Nanobody edits at the surface of an allophanate hydrolase domain protein

The surface covered by the nanobody joined a hydrophobic patch, formed by strand residues, to neighbouring loops and helices that carried prolines and charged side chains. It belonged to an allophanate hydrolase C-terminal domain-containing protein, of which the sequence used may represent a single domain.

Target sequence: MSHDTVLMFVNGQAMSGGPLNDALASARFVGPVRTAPGYRFFSFGDVFPGLAPVRDGGWSVPGEVYEVTYAELRDKLLPREPAELELSVIELEDGRGALSMVCRSYPGSGGQAREITAPGGWREHLGEPAGSR

Starting nanobody: QVQLVESGGGLVQAGGSLRLSCAASGRTSSIFIYAWFRQAPGKEREFVAAVIYRGRTKYADSVKGRFTISRDNAKNTVFLQMNSLKPEDTAVYYCAATEKATLDFSAETFDYWGQGTQVTVSS

In silico complex, binder last:
């Protein structure tokens, strides 16, 4: 059971080159991918972002997919994730399902979170170079 | 897994300055936030300042404009420059660190703590 893997989509601090990527050090990097076009994307003080599923006005948010064991997810990644996010299932642009951290509640107009509109997602929003290897 | 050691505390007159240092060792590459907390006698430990991955900073209102947190990545050292010190700043100052990607700066968020260094500001 601990050897079984699941697809985990990450599009914030756990992406390659990010400060939480060491939580995925034992996971297989599958590749860059985008969500299906049903999501909006929010920055929480530019410390971490979160996806929010929507019926209308969504877009395809870029990120990365890893194959993780349930043990890696439970022990290495999830304990480092913020309380504003929760583990959920999302749809990728190619129709696959993946686990991902999504906003626990839709960010309201009351303003802890600011919408990310940068087409390159979190890296572009922070002004990081695209294609850093 | 991470050890934090503070230094630089001492006695200083009101209006003076002091620079605290926090040396981090061990598995420091996983640390997302370094912070300073302080605890005055008879009071709860309170947040002072944080430096977040990529250098973003946060400050308690009571120290904003007077204190500056900074980080030297090459030396794994975090600093707190304290200017315009007041007797109310008298406390034990603690360095803390967390691996969590969070905006919650409560003491419970932080996994690693130093032993503290005394700062005393005389009137």

All structures were modelled, and every statement about binding is a prediction drawn from scoring those models, not a measurement. Residues are numbered sequentially along each chain, without an antibody numbering scheme.

All three binding loops of the starting nanobody reached the target. In CDR1, R27 formed a salt bridge with target D22, and F32 lay against target Q13, P19, L20 and V47. In CDR2, I52 and Y53 rested on target V47 and P19, respectively, while R54 paired with target E128. In CDR3, L103 covered the hydrophobic patch of target F44, V47 and F48. Binder S30, E99 and A101 all made backbone hydrogen bonds with target R80.

The first design combined Y to W at position 53 with R to Y at position 56, and predicted affinity rose. Tryptophan kept the tyrosine's contact with target P19. At position 56, arginine had only grazed target G45, D46 and V47, whereas tyrosine packed against D46. A broader ring over the proline or closer packing at D46 could have helped, but the two edits were not separated. Both entered the parent sequence, the best design so far and the basis for further edits.

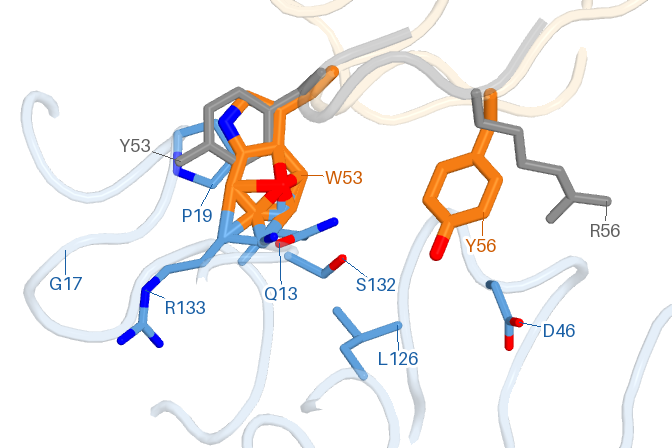
Y to W at position 53 and R to Y at position 56, with old side chains in gray, new ones in orange and target residues, including P19, D46 and L126, in blue. The close-ups each come from a single predicted structure, whose polar contacts are dashed; only those that persist from model to model count as bonds in the text.

Pairing W to Y at position 53 with Y to I at position 56 left predicted affinity about level. The restored tyrosine still lay on target P19, and isoleucine touched both D46 and V47. In CDR3, K100 gained a hydrogen bond to the backbone of target P79, while A101 and T102 met target L20 and P82, respectively. These added contacts brought no net advantage, and the parent sequence stayed as it was.

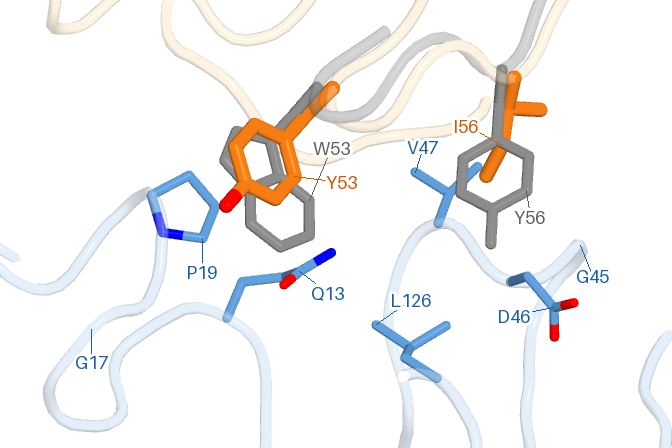
W to Y at position 53 and Y to I at position 56, near target P19, D46 and V47.

A design with K to Y at position 58, in CDR2, was far inferior by the score. Lysine had held no steady contact, whereas tyrosine hydrogen-bonded to the backbone of target G45 and packed against V47. Elsewhere, binder R54 gained a hydrogen bond to the backbone of target L126 and binder A101 met target L20, but binder L103 lost target Q112. The contacts, mostly gains, did not explain so large a fall. Lysine was retained.

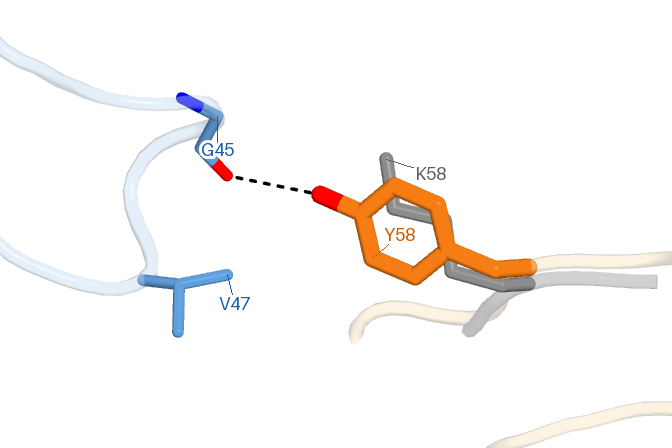
K to Y at position 58, beside target G45 and V47.

The edit L to F at position 103 was expected to reduce affinity sharply. Leucine had sat against target F44, V47, F48 and Q112, but with phenylalanine the binding pose could not be modelled with confidence. Both side chains are hydrophobic, so the patch may have been selective for shape, with too little room for a rigid ring. The edit was dropped.

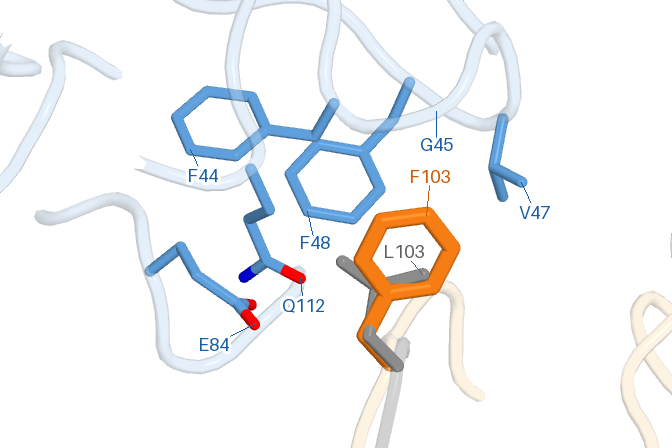
L to F at position 103, with target F44, V47, F48 and Q112.

With I to V at position 31 and Y to T at position 56, predicted affinity increased. Neither residue at position 31, in CDR1, made a lasting contact. Threonine at position 56 exchanged the tyrosine's packing on target D46 for a hydrogen bond to its backbone, and binder K58 gained one to the backbone of target G45. A short polar side chain plausibly suited the exposed backbone of this turn, although an indirect contribution from V31 could not be excluded. Both edits were carried forward.

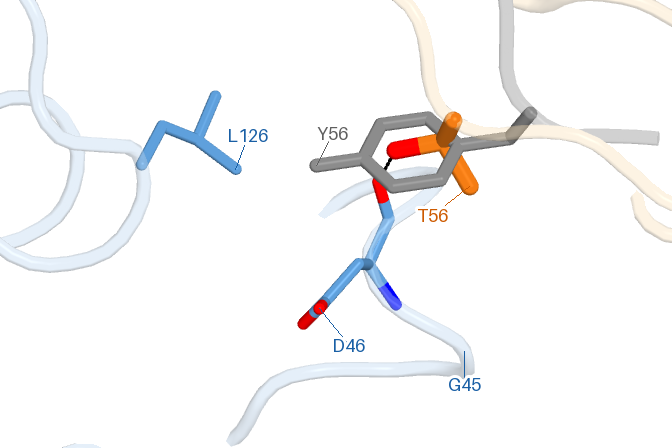
Y to T at position 56, alongside target G45, D46 and L126.

Predicted affinity fell steeply after K to D at position 100, in CDR3. Lysine had only brushed target P79 and R80, while aspartate packed against R80 without forming a salt bridge. An acid beside an arginine might look favourable, and the contacts gave no clear reason for the loss. One possibility was the cost of placing another negative charge next to binder E99. The parent sequence kept K100.

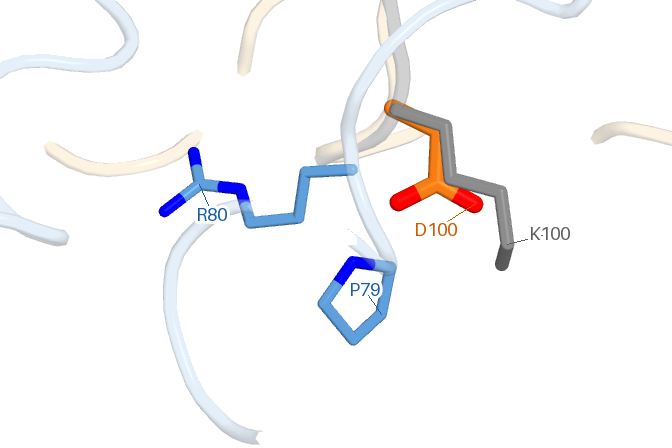
K to D at position 100, next to target P79 and R80.

The design carrying F to W at position 32 scored far below the parent sequence. Phenylalanine had fitted among target Q13, P19, L20 and V47, whereas the tryptophan variant had no reliable placement. The larger indole was probably difficult to accommodate between those residues, and it was not adopted.

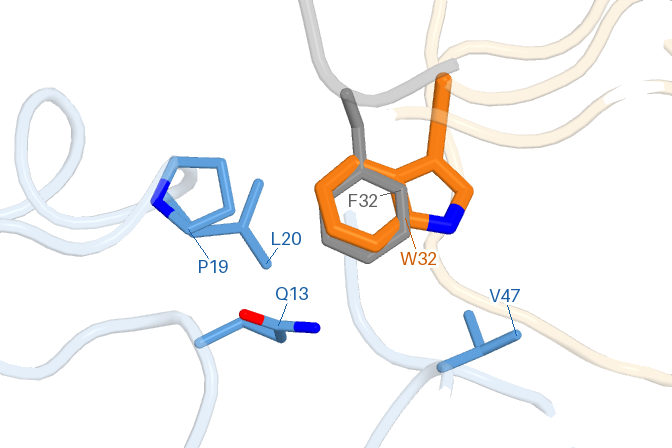
F to W at position 32, among target Q13, P19, L20 and V47.

Together, R to T at position 54 and L to V at position 103 were expected to reduce affinity greatly. In this parent sequence R54 only skimmed target G127 and P129, and threonine made no steady contact. Valine at position 103 kept target F44 and V47 but no longer reached F48. Incomplete coverage of the hydrophobic patch by the shorter side chain was a reasonable explanation, though the paired edit left it unproven. Neither edit was kept.

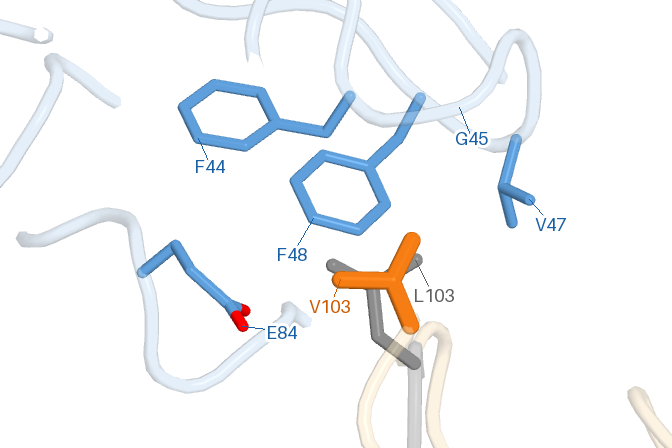
L to V at position 103, facing target F44, V47 and F48.

On its own, R to G at position 54 made little difference to predicted affinity. The arginine's faint contacts with target G127 and P129 disappeared, and glycine supplied none. That the whole side chain was dispensable pointed towards position 103 as the source of the preceding loss, although threonine and glycine need not behave alike. The parent sequence was unchanged.

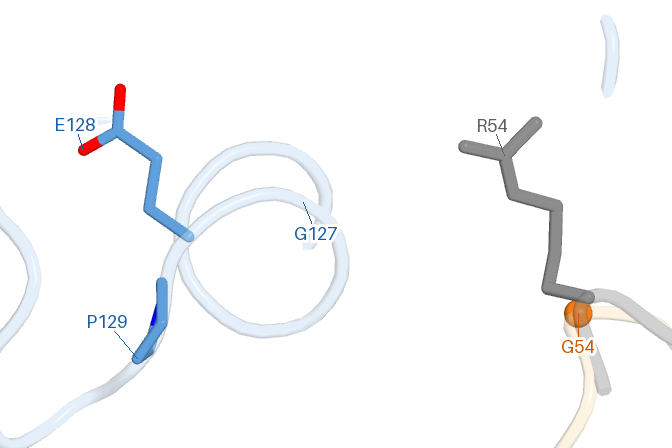
R to G at position 54, near target G127, E128 and P129.

The edit F to V at position 32 proved superior by the score. Of the phenylalanine's partners, target Q13, P19, L20 and V47, valine retained only P19, while binder A101 gained packing against target F48. Taken with the tryptophan result, this suggested a crowded site, where a smaller CDR1 residue might let CDR3 settle against the hydrophobic patch. V32 joined the parent sequence.

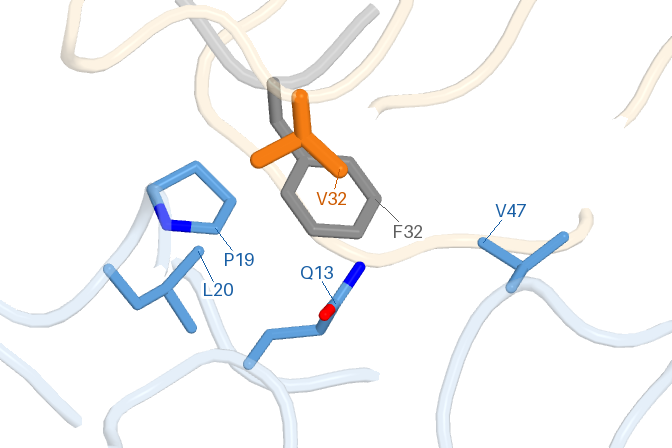
F to V at position 32, with target Q13, P19, L20 and V47.

Combining R to Y at position 27 with L to N at position 103 caused a large drop in predicted affinity. The salt bridge from R27 to target D22 gave way to a glancing contact. Asparagine scarcely met target F44, G45, V47 and F48, where leucine had packed against the patch and Q112. Either losing the charge pair or setting a polar amide against nonpolar side chains could have been costly, and both edits were discarded.

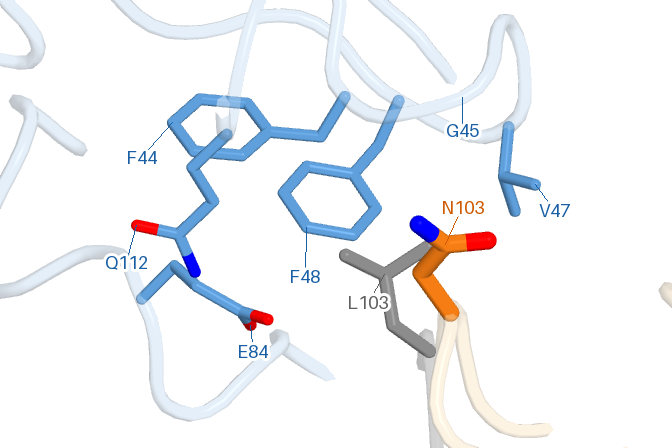
L to N at position 103, opposite target F44, V47, F48 and Q112.

A design with S to K at position 30 and K to L at position 58 was markedly inferior by the score. Lysine at position 30 preserved the backbone hydrogen bond to target R80 and added packing on D22. Leucine at position 58, however, lost both the packing and the backbone hydrogen bond that lysine had made with target G45. Since a leucine side chain cannot donate such a bond, this was a plausible cause, though not an isolated one. The parent sequence retained S30 and K58.

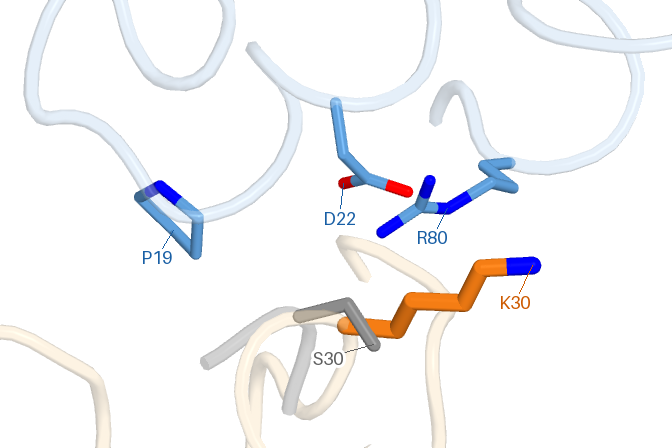
S to K at position 30, beside target P19, D22 and R80.

When V to W at position 32 accompanied K to S at position 58, predicted affinity fell a long way. Valine had rested on target P19 and lysine had bonded to the backbone of target G45, but neither replacement could be placed with confidence. The result agreed with the earlier difficulty with tryptophan at position 32 and said little about serine itself. The design was set aside.

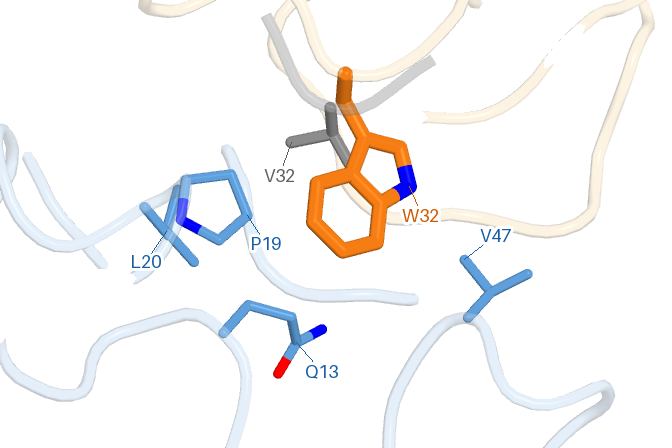
V to W at position 32, near target Q13, P19, L20 and V47.

The CDR3 edit E to I at position 99 was expected to enhance affinity. Glutamate had formed a salt bridge with target R80 in the starting design, but in this parent sequence it made only the backbone hydrogen bond. Isoleucine kept that bond and added packing against R80, perhaps using the nonpolar stretch of the arginine side chain. Binder S30 also gained a hydrogen bond to target D22, while binder R27 came near the like charge of R80 without cancelling the benefit. I99 was carried forward.

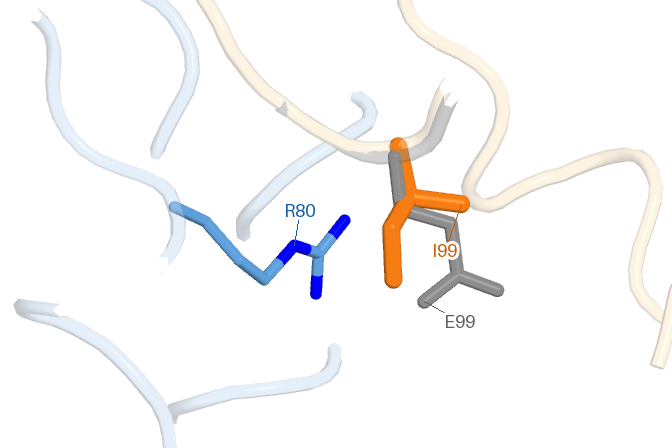
E to I at position 99, against target R80.

The next design brought together I to V at position 52, R to G at position 54, F to L at position 105 and T to E at position 109, and predicted affinity rose. Valine maintained the isoleucine's packing on target V47. Arginine had by now packed against target L126 and E128 and formed a salt bridge with the latter, whereas glycine only grazed L126. Positions 105 and 109, in CDR3, had no stable target contact before or after, and binder K58 lost its packing on target G45. The contacts therefore did not account for the gain, and no single edit could be credited. All four were kept.

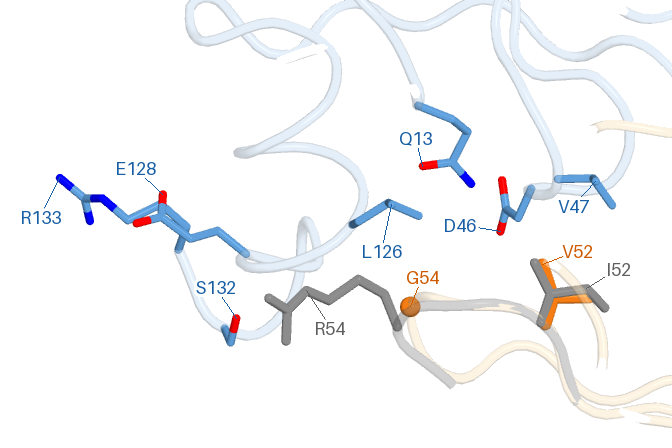
R to G at position 54 and I to V at position 52, with target V47, L126 and E128.

This design was the best overall, far superior to the starting nanobody by the score, and its interface was modelled with confidence.

Final nanobody: QVQLVESGGGLVQAGGSLRLSCAASGRTSSVVIYAWFRQAPGKEREFVAAVVWGGTTKYADSVKGRFTISRDNAKNTVFLQMNSLKPEDTAVYYCAATIKATLDLSAEEFDYWGQGTQVTVSS

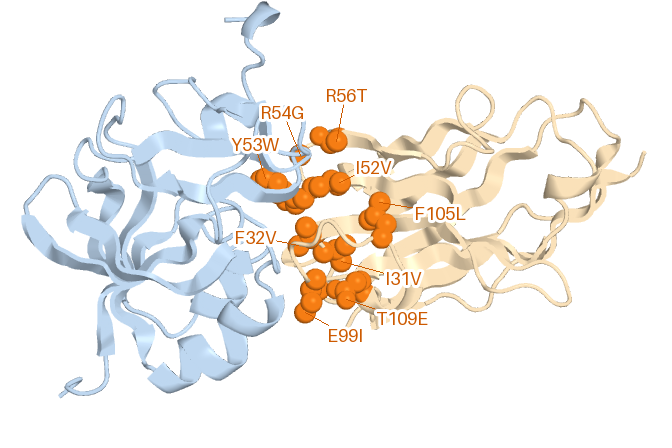
The whole final complex, with the target in pale blue, the binder in pale orange and side chains that differ from the start as orange spheres.

The predictions favoured a binder that covered the hydrophobic patch while holding target R80 through backbone hydrogen bonds from positions 30, 99 and 101. Leucine at position 103 suited target F44, V47 and F48, with A101 also resting on F48. Isoleucine was preferred to glutamate at position 99, and the small valine to either aromatic residue tried at position 32. Around these, the best design placed V52 on target V47, W53 on target G18, P19 and L126, and T56 on target D46. It also kept R27 paired with target D22 and K58 bonded to the backbone of target G45, although most of these surrounding positions were tested only in combination. Position 54 needed no side chain.

The predictions argued against tryptophan at position 32, tyrosine at position 58, aspartate at position 100 and phenylalanine at position 103. More broadly, every design that replaced binder L103 or K58 had much lower predicted affinity, and suitable side-chain size and polarity appeared to be a better guide than added contacts.